The nanobody covered a face of the ATP synthase epsilon chain from Proteiniclasticum sp. QWL-01 built mostly of β-strands, where exposed hydrophobic side chains lay among charged ones, with loops and a helix at the rim. All structures and outcomes here came from model predictions, and none was measured.

Target sequence: MHLKIVTMEQTLWDEEILSIQAESPTGQFVILSHHAPLIAMTIPSPTVLTLADRQKKILYTGDGILRVLNNEVIFITDQAEWKEALDATGIRAQLATVERELTSPGAPTHLKEEKIRLTAQLKTALLPE

Starting nanobody: QVQLVETGGGLVQPGGSLKLSCAASGSTSGILLYGWYRQAPGKQRELVATMAFDGSTDSEDSVKGRFTISRDNAKNTVYLQMNSLKPEDTAVYYCNAIKFSRGGTSYWGQGTQVTVSS

Modelled complex:
Amino acid sequence: MHLKIVTMEQTLWDEEILSIQAESPTGQFVILSHHAPLIAMTIPSPTVLTLADRQKKILYTGDGILRVLNNEVIFITDQAEWKEALDATGIRAQLATVERELTSPGAPTHLKEEKIRLTAQLKTALLPE
Amino acid sequence: QVQLVETGGGLVQPGGSLKLSCAASGSTSGILLYGWYRQAPGKQRELVATMAFDGSTDSEDSVKGRFTISRDNAKNTVYLQMNSLKPEDTAVYYCNAIKFSRGGTSYWGQGTQVTVSS
């Protein structure tokens, strides 16, 4: 099936795949070829592509929409980053800082969103192969 | 909040054409995906066509080549041009819009009836 992954800034992927694994508020799901029509909302999480040669490509994706129609998938997300570009050590340090600041009374609301993002990016960076 | 209003439904003979409109109002910036759905009596609502924010479109195989989704950004309006209509196209047609949010936010219109009969 054909997959396109886009943000407001760029197209990250526009090629054939065997499957895509993503996460919605209700849990992880997998799209295979000839899947019925679907609109799924996605949350900050790892996204896993399986290619024709059975190799996997792994990326972080933020909030988004995954549409399946006519054996074509478009994944629209607010942020996307390939696993290989994620710095696990730097993400751990940022996450530790954010978690410390969140223990303060009246912590800014953007820190909760940062924690969600950094947690998902760290999970993505640490996924095997 | 986004409000969606569908217009343009009606009664048409087989082989005829209709153009549906979906006017969006309210906080319409940040809409990522417009969709047209339809629901025939006793059936589940089904996805017919979509338009993403980047202008890319797709449609269900059964309507491909007959239905065209388009947009007028100045009017915040999405259209569904329906040609070569068949009795099987008889349904209530709904417009849908999705914005970015945690888990997505989905907005629906009230629908417009399309009836194809001789």
């Amino acid at each position: 099936m054909h997959l396109k992954i886009v943000t407001m800034e760029q197209t990250l992927w526009d090629e054939e795949i065997l499957s895509i694994q993503a996460e919605s508020p209700t849990g992880q799901f997998v799209i295979l070829s000839h899947h019925a029509p679907l609109i799924a909302m996605t949350i900050p999480s790892p996204t896993v592509l399986t290619l024709a040669d059975r190799q996997k490509k792994i990326l972080y994706t933020g909030d988004g929409i995954l549409r399946v129609l006519n054996n074509e998938v478009i994944f629209i997300t607010d942020q996307a980053e390939w696993k290989e570009a994620l710095d696990a050590t730097g993400i751990r340090a940022q996450l530790a800082t954010v978690e410390r600041e969140l223990t303060s009374p009246g912590a800014p609301t953007h820190l909760k969103e940062e924690k969600i993002r950094l947690t998902a990016q760290l999970k993505t960076a640490l996924l095997p192969e | 909040q986004v409000q969606l209003v569908e217009t343009g439904g009606g009664l048409v003979q087989p082989g005829g054409s209709l153009k549906l409109s979906c006017a969006a109002s309210g906080s319409t910036s940040g809409i990522l995906l417009y969709g047209w759905y339809r629901q025939a009596p006793g059936k589940q609502r089904e996805l017919v066509a979509t338009m993403a924010f980047d202008g890319s479109t797709d449609s269900e195989d059964s309507v491909k080549g007959r239905f065209t989704i388009s947009r007028d950004n100045a009017k915040n309006t999405v259209y569904l041009q329906m040609n070569s209509l068949k009795p099987e196209d008889t349904a209530v047609y709904y417009c849908n819009a999705i914005k970015f949010s945690r888990g997505g936010t989905s907005y629906w219109g009230q629908g417009t009836q399309v009836t194809v009969s001789s």

Residues were numbered sequentially along each chain, not by an antibody scheme. Each trial was built on the running best and compared with it, and its mutations were kept only if the modelled interface improved.

Trial 1 made F53Y/S59R in CDR2. F53 had rested on target V6, M8 and I76, and S59 had formed a backbone hydrogen bond with target N70. The modelled interface deteriorated. Y53 kept the packing and bonded to the backbone of target T7, but R59 only grazed the target, and binder L32 left target I76. These losses may have outweighed the new bond.

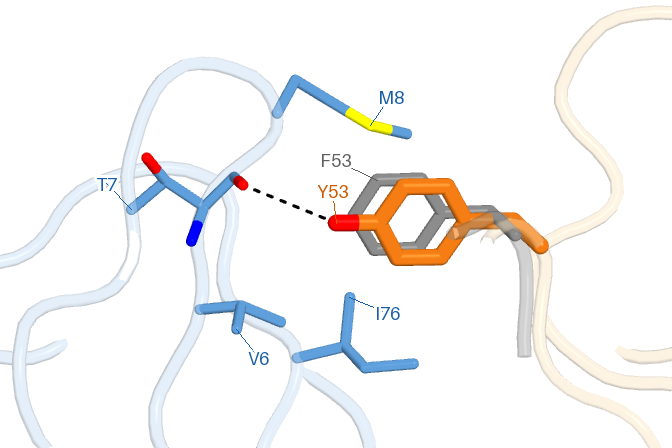
F53Y beside target V6, T7, M8 and I76, with the old side chain gray, the new one orange and the target blue. Dashes in these pictures mark polar contacts in a single prediction; the text goes by what most predictions agree on, which may be fewer bonds.

Trial 2 tested S56D, at a CDR2 serine that had only brushed target K4 and I74. The modelled interface improved, and this became the running best. D56 packed against both and formed salt bridges with target K4 and R67. A carboxylate probably suited the space between these positive side chains.

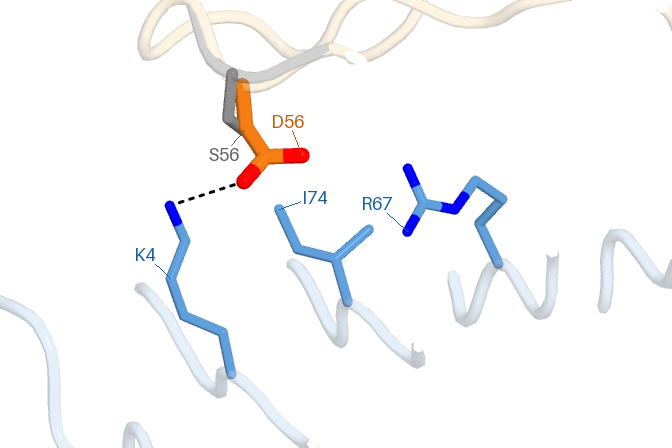
S56D with target K4, R67 and I74.

Trial 3 combined F53P/F100K. F53 had covered target V6, M8 and I76, while F100 in CDR3 had lain across target D63, G64 and I76 through D78. The pair was predicted to be very harmful. P53 retained only target I76, K100 only a salt-bridged contact with target D78, and binder D56 lost its bridge to target R67. Removing both rings likely uncovered too much hydrophobic surface.

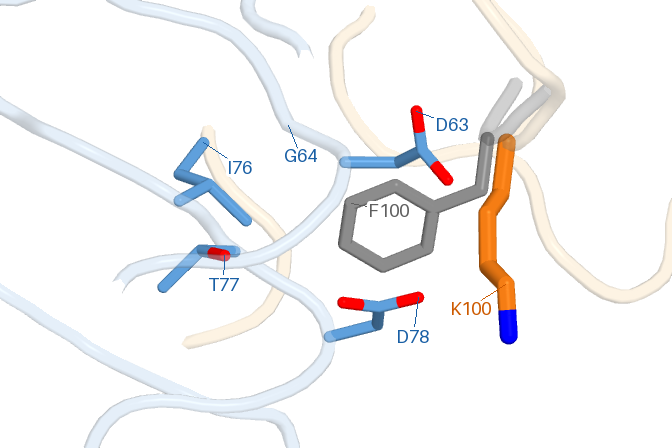
F100K with target D63, G64, I76, T77 and D78.

Trial 4 made I98W/F100D in CDR3, where I98 had touched target M41 and I65 and F100 had spanned the patch around target D78. The modelled interface held level. W98 additionally reached target I39, while D100 had no lasting contact. Either the larger ring compensated, or F100 had contributed less than its footprint suggested.

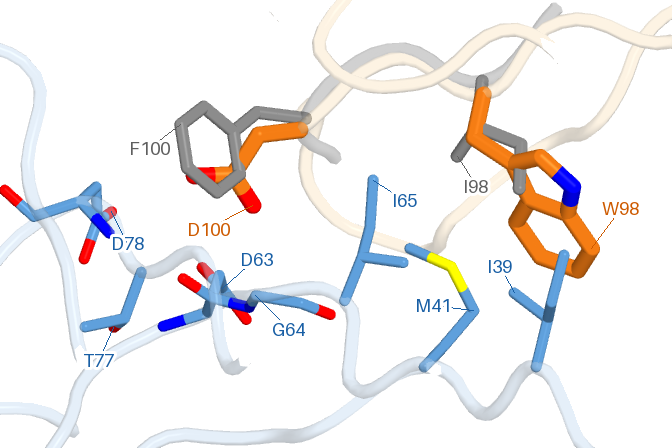
I98W/F100D with target I39, M41, D63, G64, I65, T77 and D78.

Trial 5 introduced S101K at a CDR3 residue that had skimmed target D63. It was predicted to be harmless, but brought no gain. K101 found no stable partner, and binder R102 lost its packing on target I43, P44 and I116, which apparently mattered little.

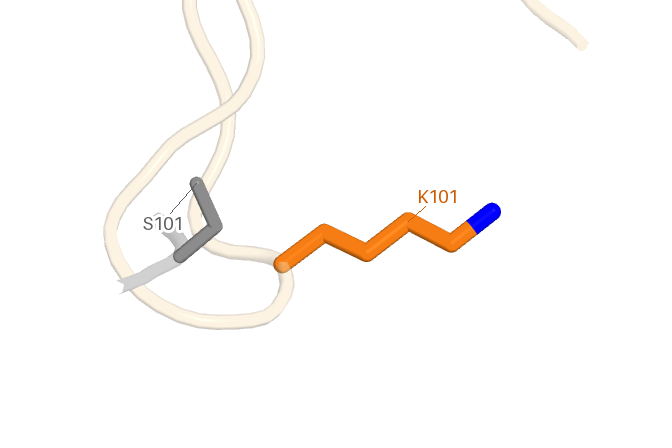
S101K, with no target residue near enough to be drawn.

Trial 6 paired D56E/F100K. D56 had bridged target K4 and R67 and touched target I74, and F100 had covered the patch around target D78. The modelled interface deteriorated. K100 formed a salt bridge with target D78, while E56 kept only the bridge to target K4. The longer acid may have fitted poorly, though it was not tested alone.

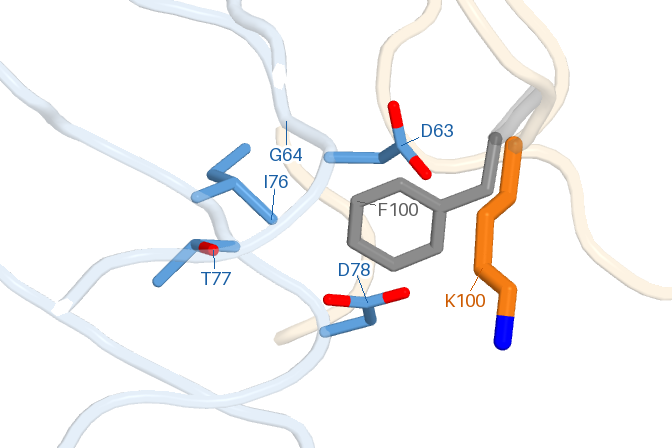
F100K beside target D63, G64, I76, T77 and D78.

Trial 7 tested R102P. This CDR3 arginine had packed on target I43, P44 and I116 and formed salt bridges with target D63 and E113. The mutation was predicted to be harmless, although P102 made no persistent contact. Exposed salt bridges compete with water, which may explain why these were dispensable.

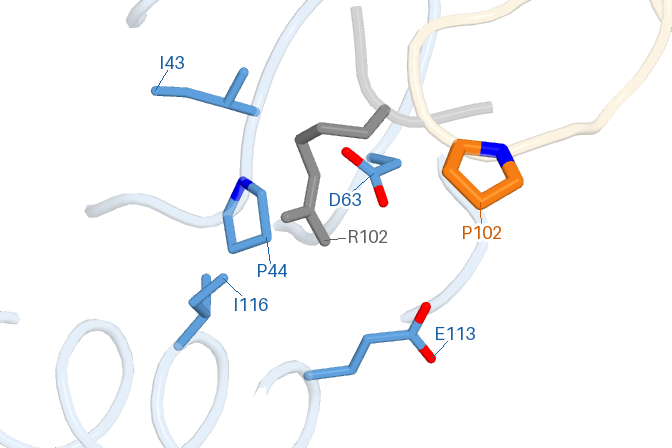
R102P with target I43, P44, D63, E113 and I116.

Trial 8 placed L33R in CDR1, where the leucine had sat against target I65. The modelled interface deteriorated sharply, and no reliable binding arrangement emerged. A long, positive side chain was probably hard to accommodate on hydrophobic surface close to target R67.

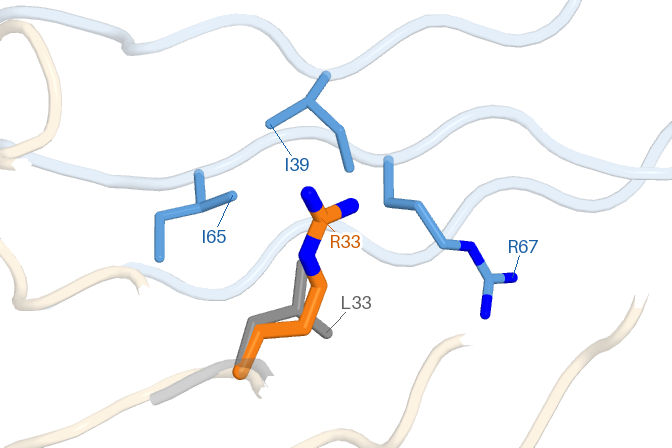
L33R laid onto the earlier design's pose, with target I39, I65 and R67.

Trial 9 made F100Y, adding a hydroxyl to the ring that had contacted target D63, G64, I76, T77 and D78. The prediction was essentially unchanged. Y100 hydrogen-bonded to the backbone of target D78 but no longer packed on target G64 or I76, perhaps an even trade.

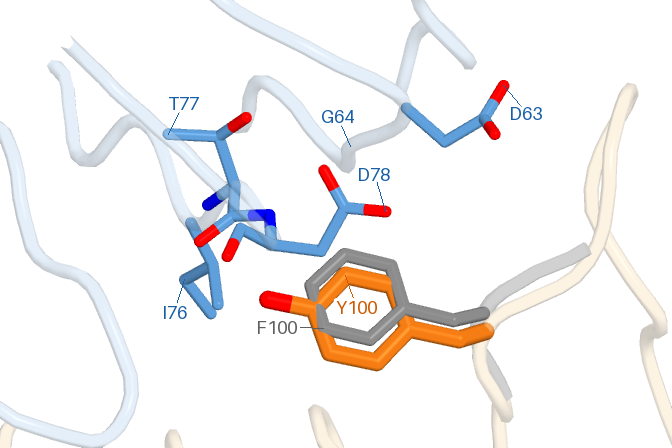
F100Y with target D63, G64, I76, T77 and D78.

Trial 10 joined D58I/F100K. D58 in CDR2 had bridged target R67 and touched target L69, but also lay near the like charge of target E72; F100 had occupied the patch around target D78. Together they were predicted to be helpful and entered the running best. I58 packed on target R67, L69, N70 and E72, and K100 on target D78. Binder framework residues E60 and D61 gained contacts with target L69 and N70, respectively. Replacing charge repulsion with packing was a plausible cause, but neither mutation was isolated.

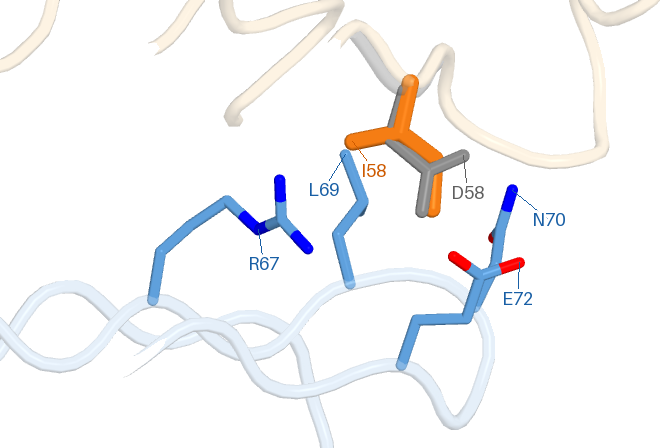
D58I with target R67, L69, N70 and E72.

Trial 11 swapped isomers with L33I/I98L. In the running best, L33 had touched target R67, and I98 target I39, M41 and I65. The modelled interface deteriorated. L98 kept the same partners, while I33 moved to target I65 and I76. Side-chain branching may have mattered, but the contacts gave no clear explanation.

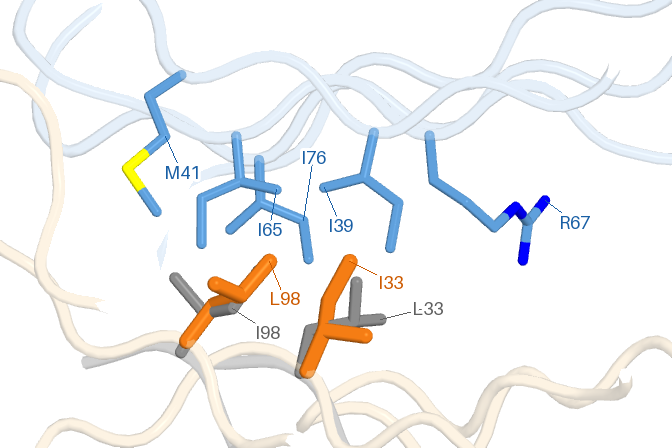
L33I/I98L with target I39, M41, I65, R67 and I76.

Trial 12 tried G103R, at a CDR3 glycine on the fringe of target M41 and D63. The modelled interface neither improved nor deteriorated. R103 merely grazed target M41, so the added side chain seemed to have little to engage.

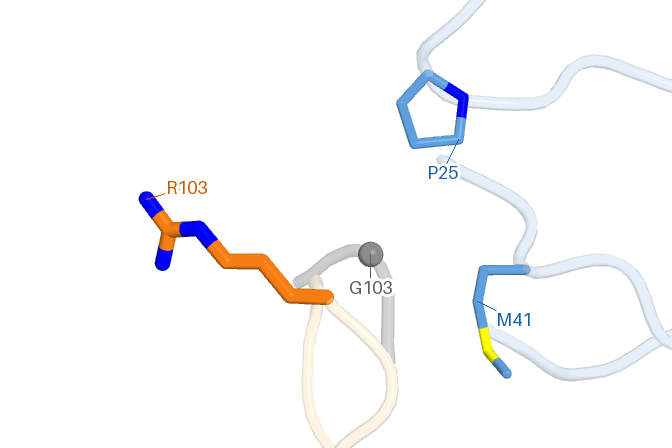
G103R with target P25 and M41.

Trial 13 made T50P/S59D in CDR2. T50 had packed on and hydrogen-bonded to target R67, and the S59 backbone had bonded to target N70. The combination was predicted to be severely harmful, leaving no trustworthy pose. Proline lacks a hydroxyl and can distort a strand, though the aspartate may have shared responsibility.

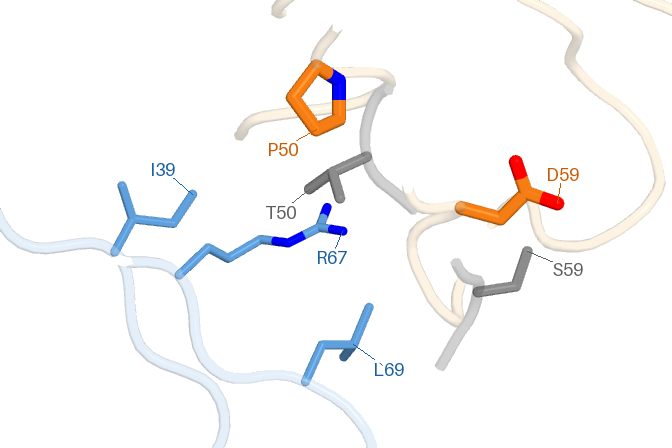
T50P/S59D with target I39, R67 and L69.

Trial 14 combined G103R/G104L. Both CDR3 glycines had made only glancing contact with target M41, and G103 also with target D63. The modelled interface improved, and both mutations were carried forward. L104 packed on target M41, D63, G64 and I65, whereas R103 had no consistent contact and binder R102 released target D63. Since G103R alone had been neutral, the gain probably came from leucine covering this partly hydrophobic patch.

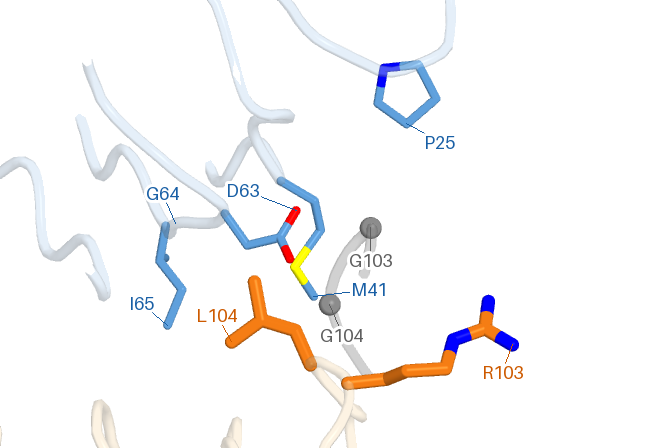
G103R/G104L with target P25, M41, D63, G64 and I65.

Trial 15 tested D54A/S59D. D54 in CDR2 had formed a salt bridge with target K4, and S59 had held its backbone bond to target N70. The pair was predicted to be harmful. The pose shifted: A54 touched target V6 and I76, and D59 bridged target R67 but approached the negative target E72. Binder L32, L47 and F53 each lost hydrophobic packing, which the new contacts apparently did not repay.

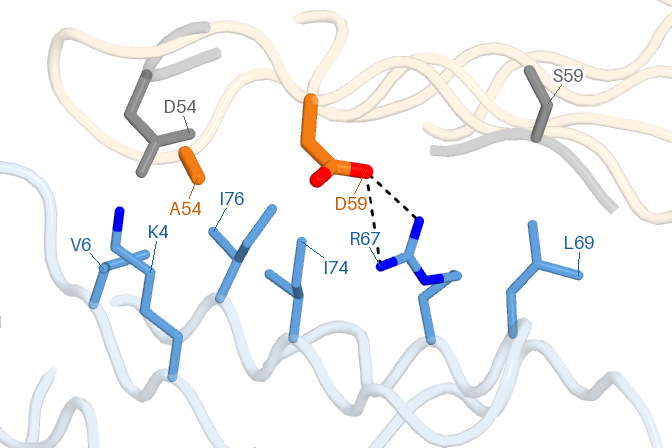
D54A/S59D with target K4, V6, R67, L69, I74 and I76.

Trial 16 introduced T50D at the threonine hydrogen-bonded to target R67. The modelled interface deteriorated. D50 made a salt bridge with that arginine, but binder D56 lost its own, and binder L47 left target I39. The new acid seemed to compete for a partner that was already engaged.

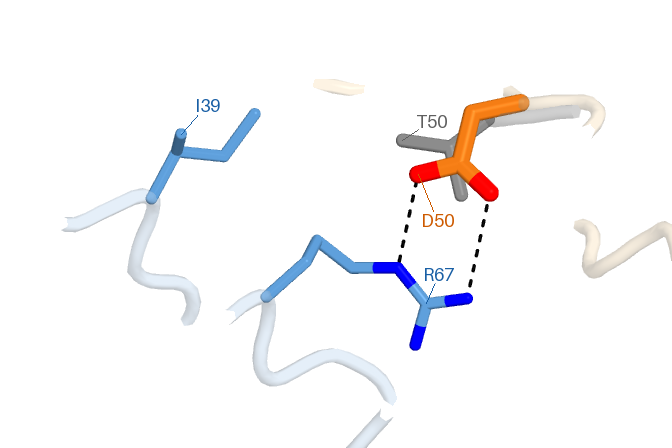
T50D with target I39 and R67.

Trial 17 made D56S, restoring the starting serine where aspartate had bridged target K4 and R67 and packed on target I74. This was predicted to be strongly harmful. S56 was left in faint contact with target K4 and I74. Together with trial 2, this pointed to the paired salt bridges as a major support.

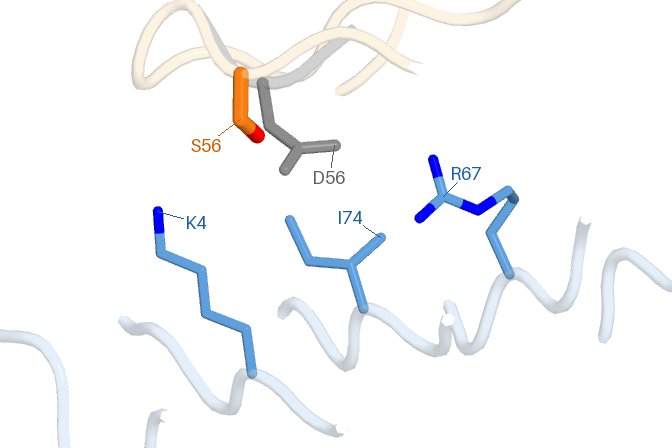
D56S with target K4, R67 and I74.

Trial 18 paired L32W/S59K. L32 in CDR1 had lain on target I65 and I76, and S59 had bonded through its backbone to target N70. The modelled interface deteriorated. W32 extended its packing to target G64, T77 and D78, but K59 scarcely met the target, and binder D61 lost its backbone bond to target N70. As in trial 1, disturbed bonding to that loop may have been the cost.

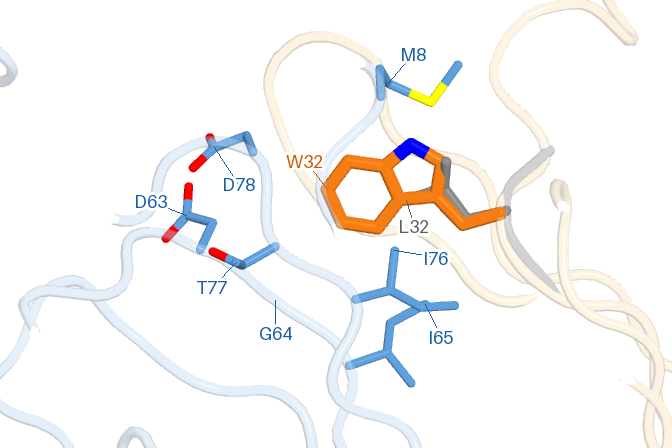
L32W with target M8, D63, G64, I65, I76, T77 and D78.

The overall best came from trial 14 and carried S56D/D58I/F100K/G103R/G104L. Its interface was confidently predicted and greatly improved over the start.

Final nanobody: QVQLVETGGGLVQPGGSLKLSCAASGSTSGILLYGWYRQAPGKQRELVATMAFDGDTISEDSVKGRFTISRDNAKNTVYLQMNSLKPEDTAVYYCNAIKKSRRLTSYWGQGTQVTVSS

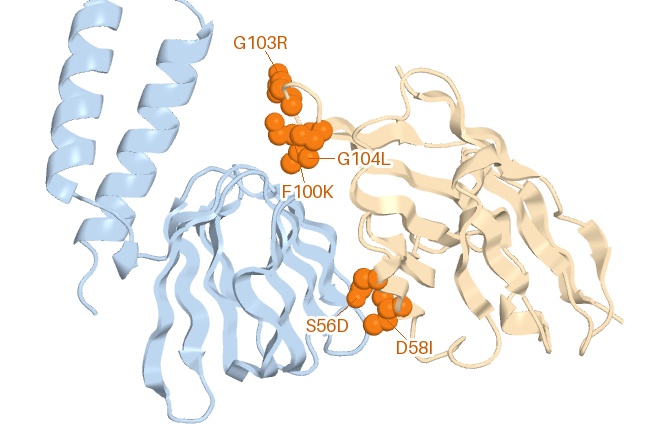
The final complex, with the target pale blue, the binder pale orange and side chains that differ from the start as orange spheres.

The predictions favored a binder that met target K4 and R67 with a short acid at position 56, alongside D54 and a neutral, hydrogen-bonding T50. They favored hydrophobic cover around this polar site: binder F53 over target V6, M8 and I76, binder L32, L33, I98 and L104 around target I65 and M41, and binder L47 and I58 near target L69. Of these, leucine at 104 had the clearest evidence of a gain. Binder S59 and D61 held target N70, and every variant with a charge at 59 fared worse, though always alongside another mutation. Binder positions 100 to 103 tolerated varied chemistry. The predictions argued against arginine at 33, a second acid for target R67 at 50, serine at 56 and, less certainly, glutamate at 56 or proline at 50 or 53.